Our target is the cytotoxic translational repressor of a toxin-antitoxin stability system from Enterobacterales.

Here is its sequence: MDYLEFIETTSFSKVRKELMEDDEFQELQNYLLKNHEKGDTLSHTGGCKKIRWNRQGMGKQGGVRVIYYVRLLSGRLYLLLVYPKNAKSDLTGKEKTILKSISQQFL

And here is our starting nanobody, numbered sequentially along the chain: DVQLVESGGGLVQPGGSLRLSCAASGFDSSIDLYGWFRQAPGKEREFIGAIEWDGDFRFYAVSVKGRFTISRDNSKNTLYLQMNSLRPEDTAVYYCAAYRYWGSSGGDNFYWGQGTLVTVSS

In silico complex, binder last:
């Protein structure tokens, strides 16, 4: 059984509270505990990953994207960004550079 | 809508120091990060570093870590970039930036200042 400490950036916390209730956030964390390796690796981010999450009861408008970074040596998963799928298509090169600098601070 | 105005650029010798300021106005609670980019002639904008608006976390690009320090003064809504041990390759236009990582605007989540020129020359 793997244990991960979930660490939220201030920006992630602010936005996820607008997007989901605490019990759904707990479901997201449970999913990531078991499935973090299945996320899409984002090139040029120092190993950040993206998953797609469909919020329960939200239908077609419920899709969100979660950007995270996992450091297995420390047993930590860093929750970096969350956004509705229609608010943002793909991360830009500038955003990826920011994510790389963030992930490098957690080494 | 956030507006950003940089100041403090100029000519400095290698090994010198310079402090840039960025005055922010039009506060928007959706802003997540404030930071700095730079652009040398013929190159793309390069990320330098940022600070969380509502947090204490600061982070820097490897190229400037240990030489540059970001700070802010919330009473003046001003972001600072302290640049030490300057090198000729630090010559660039320096841009203050604000970033909103989520919003309905779609494509570009960055707000930019007009830039301030820093020239490091022997």
């Amino acid at each position: 059984m793997d244990y991960l400490e979930f660490i939220e950036t201030t920006s992630f916390s602010k936005v996820r509270k607008e997007l989901m209730e605490d019990d759904e956030f707990q479901e997201l964390q449970n999913y990531l505990l078991k499935n973090h390796e299945k996320g899409d690796t984002l090139s040029h981010t120092g190993g950040c990953k993206k998953i797609r999450w469909n919020r329960q009861g939200m239908g077609k408008q419920g899709g969100v994207r979660v950007i995270y970074y996992v450091r297995l040596l420390s047993g930590r998963l860093y929750l970096l960004l969350v956004y509705p799928k229609n608010a943002k298509s793909d991360l830009t090169g500038k955003e990826k550079t920011i994510l790389k600098s963030i992930s490098q601070q957690f080494l | 809508d956030v507006q950003l105005v940089e100041s403090g650029g100029g000519l400095v010798q290698p090994g010198g120091s310079l402090r840039l300021s960025c005055a922010a106005s039009g506060f928007d609670s959706s802003i997540d990060l404030y930071g700095w980019f730079r652009q040398a002639p013929g190159k793309e904008r390069e990320f330098i570093g940022a600070i969380e608006w509502d947090g204490d976390f600061r982070f820097y690009a490897v190229s400037v870590k240990g030489r540059f320090t970001i700070s802010r003064d919330n009473s003046k809504n001003t972001l600072y970039l302290q640049m030490n041990s300057l090198r000729p390759e630090d010559t660039a236009v320096y841009y203050c930036a604000a970033y909103r990582y989520w919003g309905s605007s779609g494509g570009d989540n960055f707000y930019w200042g007009q830039g301030t020129l820093v020239t490091v020359s022997s």

Nothing here is measured; structures and outcomes alike are computed predictions.

We begin by changing the binder's Phe59, in CDR2, to Leu. The ring lies against the target's helical Ile98, Ser101, Ile102 and Gln105. Put simply, the change is predicted to make this binder stick less tightly. The model cannot place the variant reliably, so poorer fit is only a guess. The starting design remains our best so far, the incumbent.

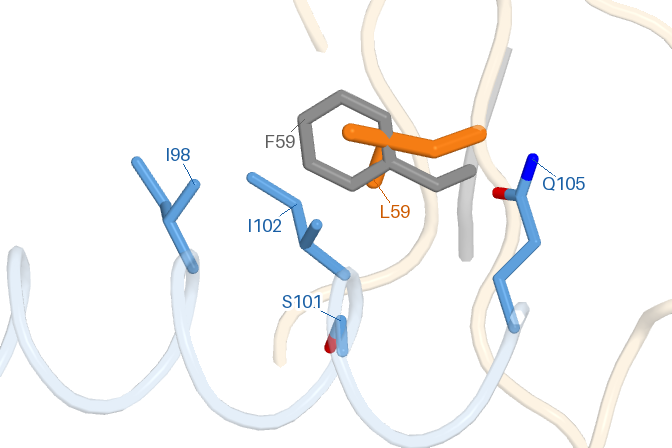
Phe59 to Leu beside target Ile98, Ser101, Ile102 and Gln105, with the old side chain gray, the new one orange and target residues blue. Only one of the repeated predictions is pictured each time, with dashes for its possible hydrogen bonds; a bond that most other predictions lack is treated as absent in the text.

Next we change Asn109 to Tyr in CDR3, where the asparagine just grazes target Lys88 and Glu95. It would seem that this leaves predicted affinity lower. No dependable arrangement emerges, and those faint contacts do not explain the loss. We keep Asn.

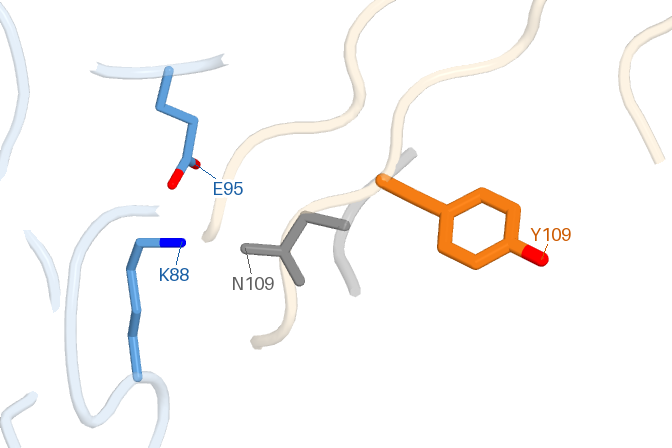
Asn109 to Tyr, with target Lys88 and Glu95.

Also in CDR3, we take Tyr101 to Trp. The tyrosine hydrogen-bonds to the target's backbone at Ser11 and Phe12 and rests against Ser11, Val15 and Leu81. Our model suggests that the change enhances recognition, making this the incumbent. Trp101 meets target Leu81, Ile98 and Leu99, and its backbone hydrogen-bonds to Lys88. Binder Glu52 gains a bond to target Ser11, while CDR1 loses some contacts. Perhaps the loop now sits more favorably against Lys88.

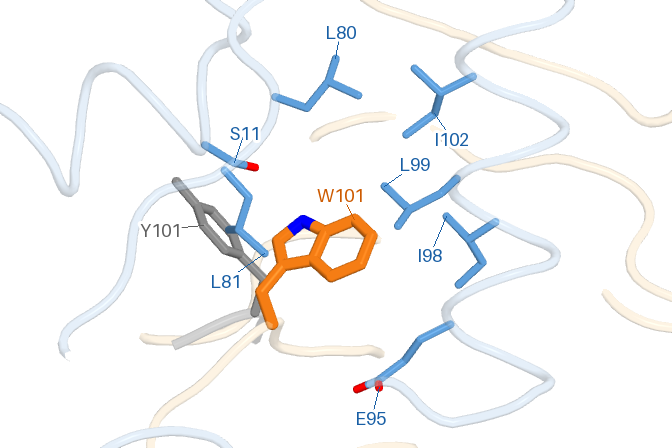
Tyr101 to Trp, with target residues including Ser11, Leu81, Ile98 and Leu99.

Now we change Phe110 to Val, replacing a CDR3 ring that leans on target Lys94 and Ile98. Against the incumbent, this variant shows a large loss in predicted affinity. It has no trustworthy placement, but valine is probably too short to cover that hydrocarbon surface.

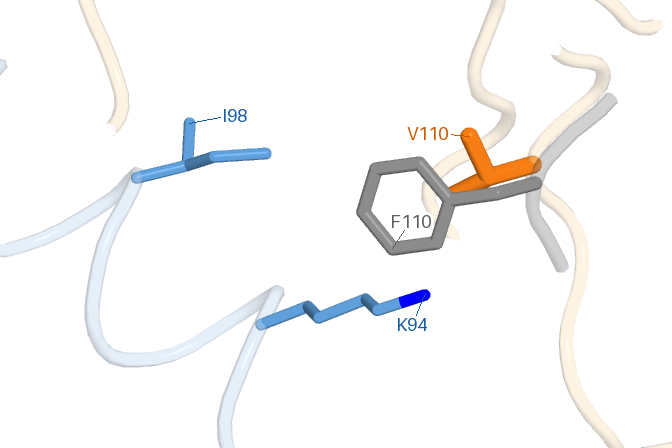
Phe110 to Val, with target Lys94 and Ile98.

In CDR2, we alter the binder by taking Glu52 to Asp. The glutamate hydrogen-bonds to the side chains and backbone of target Thr10 and Ser11. The modelled grip is loosened, so Glu stays. Aspartate only brushes Thr10: it has the same charge but, one carbon shorter, apparently lacks the reach.

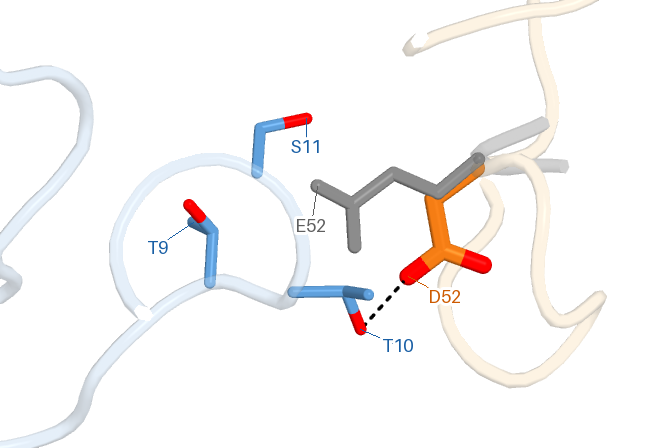
Glu52 to Asp, with target Thr9, Thr10 and Ser11.

Our next step is Arg58 to Thr, at a CDR2 position that hardly reaches target Gln105. Put simply, the binder is expected to stick much as before. Threonine makes equally faint contact, suggesting this side chain contributes little. With a tie, we keep the incumbent.

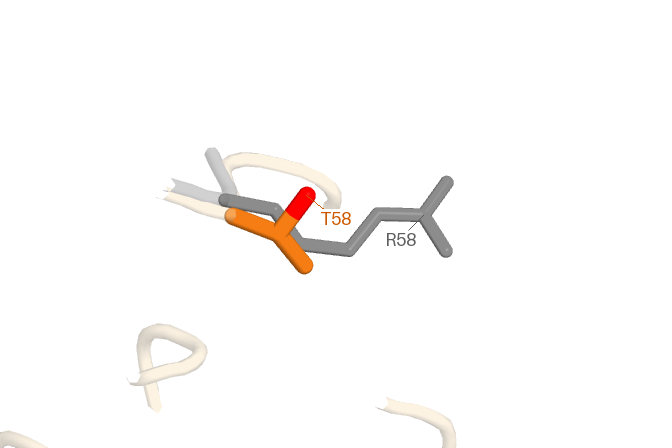
Arg58 to Thr, with no target residue close enough to draw.

Back in CDR3, we change Gly103 to Leu. The glycine shares a backbone-to-backbone hydrogen bond with target Ala87. It would seem that computed affinity stays about where it was. Leucine finds no lasting contact, while binder Asp32 settles against target Ser11; the Ala87 bond appears dispensable.

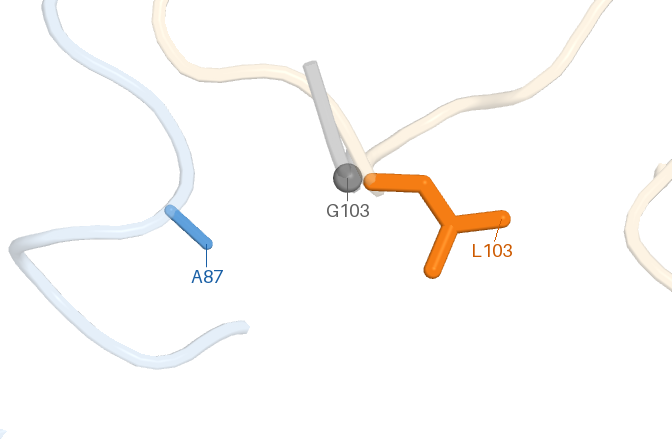
Gly103 to Leu, with target Ala87.

Next door, we take Ser104 to Gly. The serine has no consistent partner on the target. Our model suggests that recognition is essentially unaffected. Glycine has no partner either, and new contacts from binder Trp101 and Asn109 to target Glu95 bring no evident benefit.

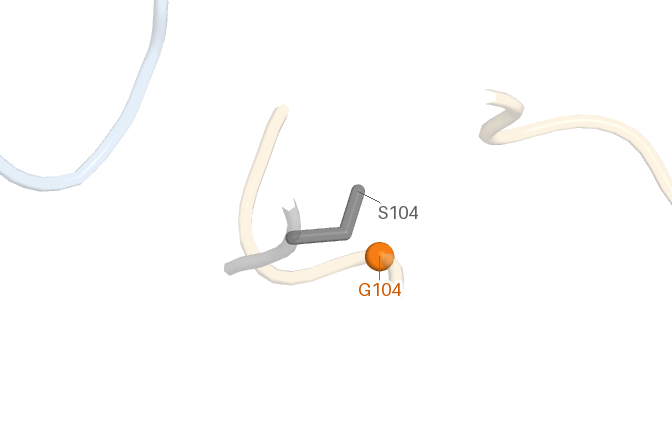
Ser104 to Gly, with no target residue within drawing range.

We return to CDR2 for Phe59 to Val, replacing the ring that covers target Ile98, Ser101, Ile102 and Gln105. The prediction for this variant: little change in affinity, so Phe stays. Valine loses Ile98 but holds the rest. New contacts may compensate, as the binder's Arg58 backbone bonds to target Gln105 and its Val62 meets target Gln104.

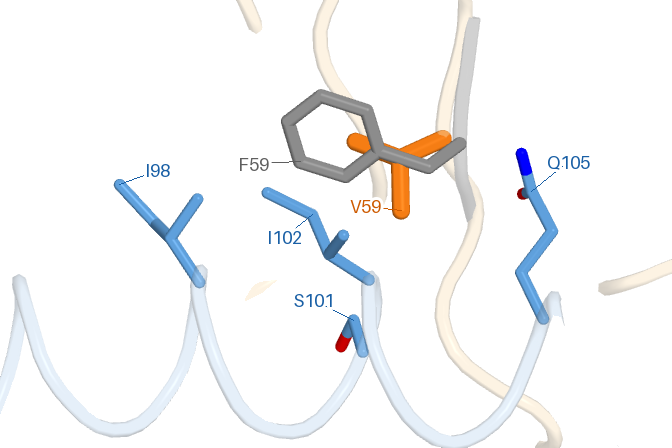
Phe59 to Val, with target Ile98, Ser101, Ile102 and Gln105.

In the same loop, we change Phe57 to Tyr. The phenylalanine nestles against target Ile102 and Phe106. With this change, the predicted grip loosens. Tyrosine keeps Phe106 but loses Ile102, possibly because accommodating its hydroxyl shifts the ring on this nonpolar patch.

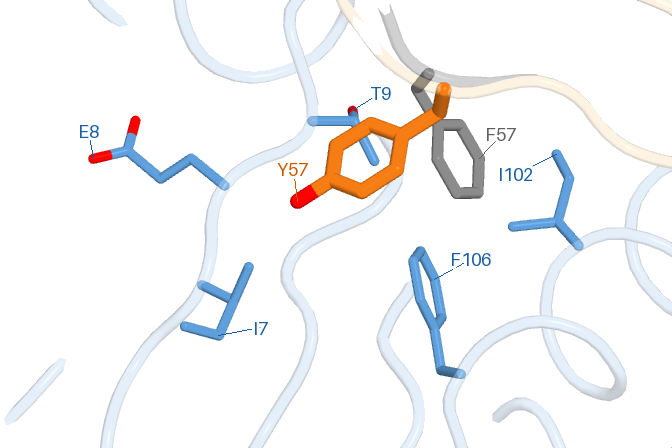
Phe57 to Tyr, with target Ile7, Glu8, Thr9, Ile102 and Phe106.

Now we take Phe59 to Asn, again over the target helix from Ile98 to Gln105. Put simply, the binder is predicted to stick far less tightly. The model settles on no reliable complex; a small polar amide is presumably a poor cover for the isoleucines there.

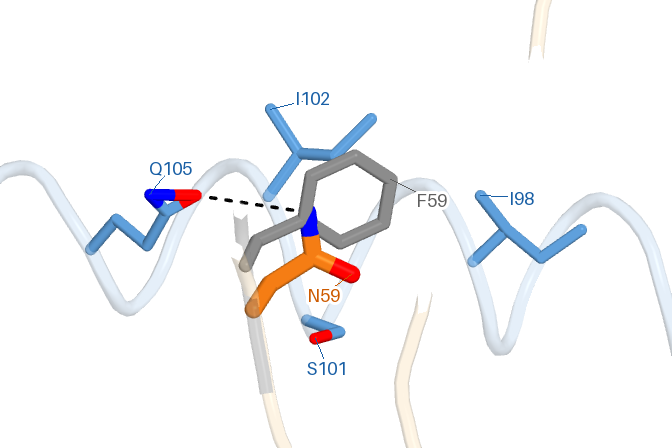
Phe59 to Asn, with target Ile98, Ser101, Ile102 and Gln105.

This step changes Arg58 to Lys, where the arginine only skims target Gln105. It would seem that predicted affinity is left about where it was, and Arg stays. Lysine skims the same residue, and contacts gained by CDR1 and CDR3 make no clear difference.

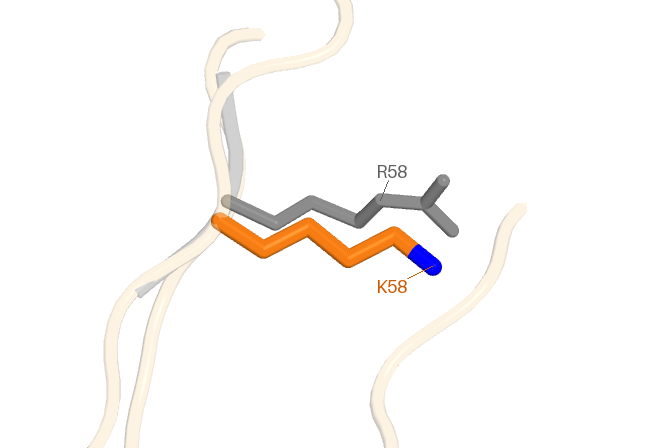
Arg58 to Lys, with no target residue near enough to show.

In CDR3, we change Trp101 to Arg. The tryptophan touches target Leu81, Ile98 and Leu99, with its backbone bonded to Lys88. Our model suggests that this hinders recognition. Arginine reaches target Val15 but gives up those contacts and brings its positive charge near target Lys14. Both the losses and the repulsion may matter.

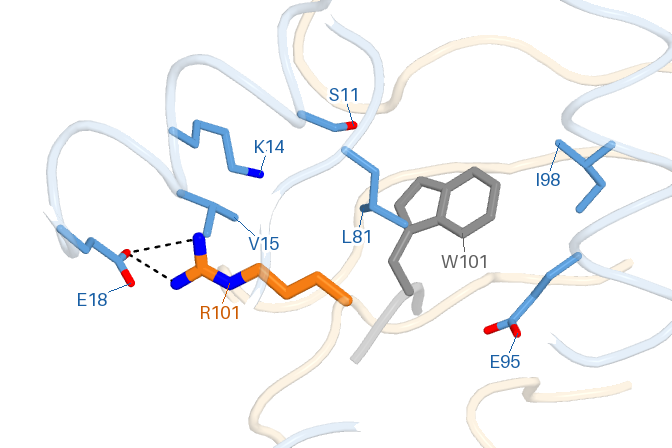
Trp101 to Arg, with target residues including Lys14, Val15 and Leu81.

We also try Trp101 to Phe, starting from the same nonpolar contacts and backbone bond. For this variant we compute a loss in affinity, so Trp stays. Phenylalanine retains only target Leu81, and both it and binder Trp102 let go of target Lys88, which again points to how the loop sits.

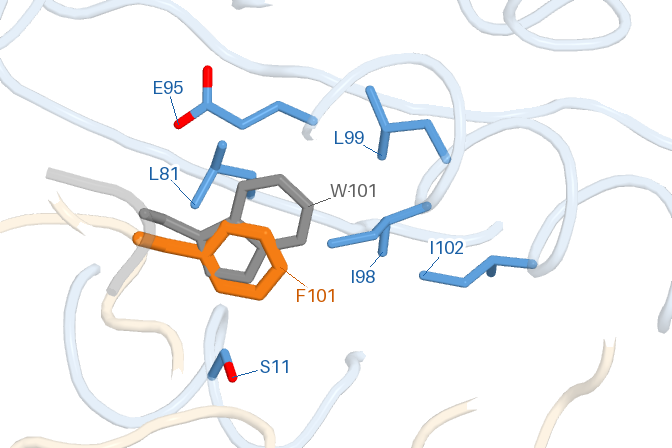
Trp101 to Phe, with target residues including Leu81, Ile98 and Leu99.

Over in CDR1, we alter Asp32 to Leu. The aspartate forms a salt bridge with target Lys14. The modelled grip is greatly tightened, and this becomes the incumbent. Leucine lies against target Ser11 and Val15, while binder Ser29 regains a backbone bond to Lys14. Covering nonpolar surface is plausibly worth more here than a salt bridge competing with water.

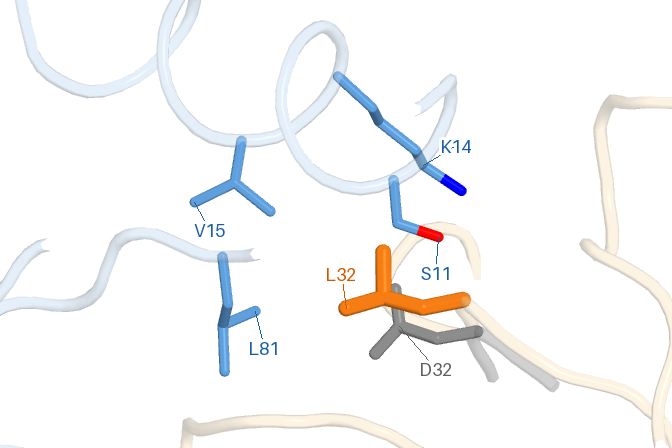
Asp32 to Leu, with target Ser11, Lys14, Val15 and Leu81.

On this background we revisit Asn109 to Tyr, with the asparagine now hydrogen-bonded to target Glu95. Put simply, the binder is predicted to stick about as before, so Asn stays. Tyrosine makes no persistent contact. The same change hurt earlier, so its effect seems to depend on the surrounding sequence.

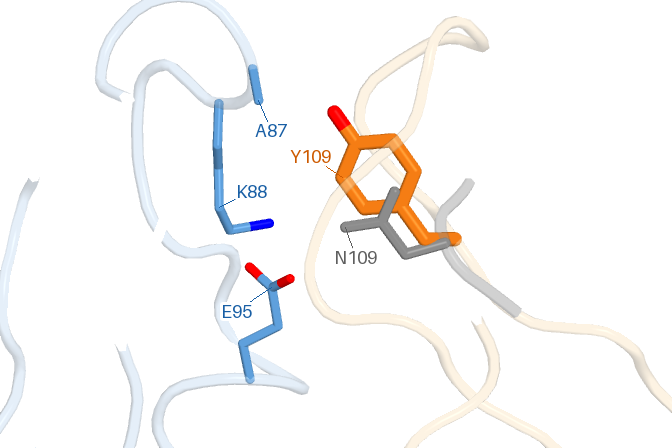
Asn109 to Tyr, with target Ala87, Lys88 and Glu95.

Next comes Trp101 to Pro. The tryptophan now touches target Leu81, Glu95, Ile98 and Leu99, its backbone still bonded to Lys88. It would seem that the change leaves predicted affinity higher, giving a new incumbent. Proline sheds that packing but keeps the Lys88 bond, which Tyr, Arg and Phe lack. Binder Trp53 and Asp54 also gain hydrogen bonds to target Thr10. Proline may hold the loop in a useful shape, though we see it only alongside Leu32.

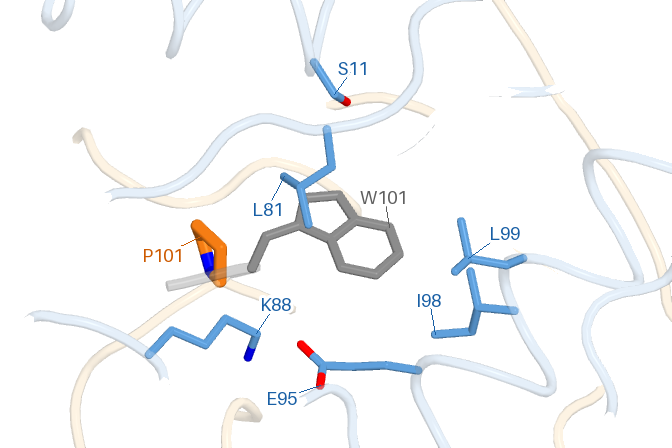
Trp101 to Pro, with target residues including Leu81, Lys88, Glu95 and Ile98.

In CDR1, we change Leu33 to Ile, where the leucine lightly brushes target Ser11 and Ile98. The computed grip is kept much as it was, and so is the incumbent. Isoleucine sits against Ile98, but binder Asp54 loses its bond to target Thr10, perhaps an even trade.

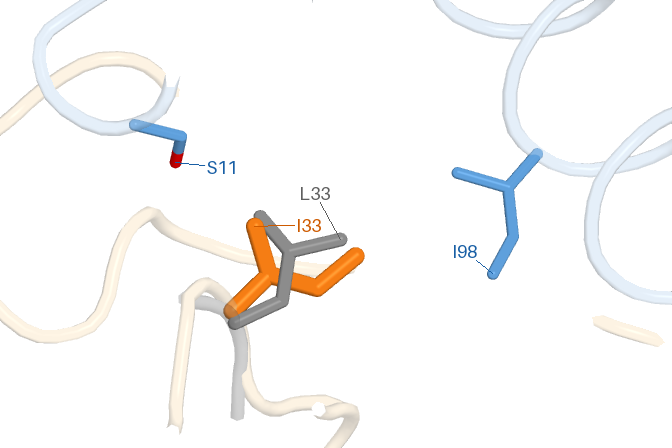
Leu33 to Ile, with target Ser11 and Ile98.

Our best design overall carries Asp32 to Leu and Tyr101 to Pro, and is predicted to bind far better than the start: DVQLVESGGGLVQPGGSLRLSCAASGFDSSILLYGWFRQAPGKEREFIGAIEWDGDFRFYAVSVKGRFTISRDNSKNTLYLQMNSLRPEDTAVYYCAAYRPWGSSGGDNFYWGQGTLVTVSS

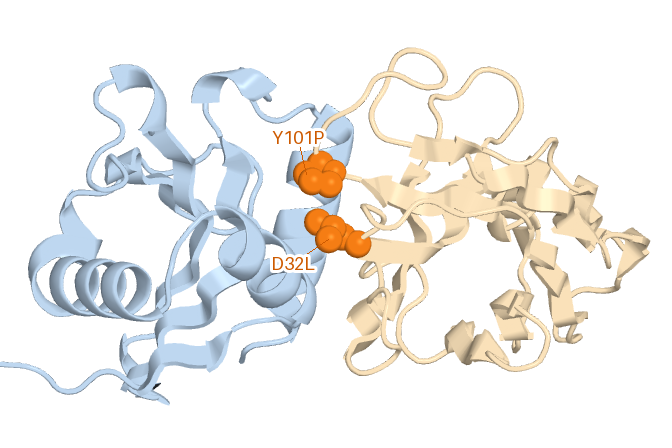
The whole final complex, with the target pale blue, the binder pale orange and the changed side chains, Leu32 and Pro101, as orange spheres.

So what does this target want? The predictions favor nonpolar cover from its Lys94 to its Phe106, supplied by binder Phe57, Phe59 and Phe110, alongside the untested framework residues Phe37, Phe47 and Trp112. Around target Thr10, Ser11 and Val15, they favor glutamate's reach at binder position 52 and leucine over aspartate at 32. At binder position 101, a backbone bond to target Lys88 seems to matter more than bulk, with proline faring best.

Binder positions 33, 58, 103 and 104 tolerate the changes tried. The predictions argue against shortening Glu52, shrinking Phe110, adding a hydroxyl at 57, or placing a positive charge at 101. At 59 they most disfavor polar Asn, yet being nonpolar is no guarantee: Val ties, while Leu, on an earlier background, loses.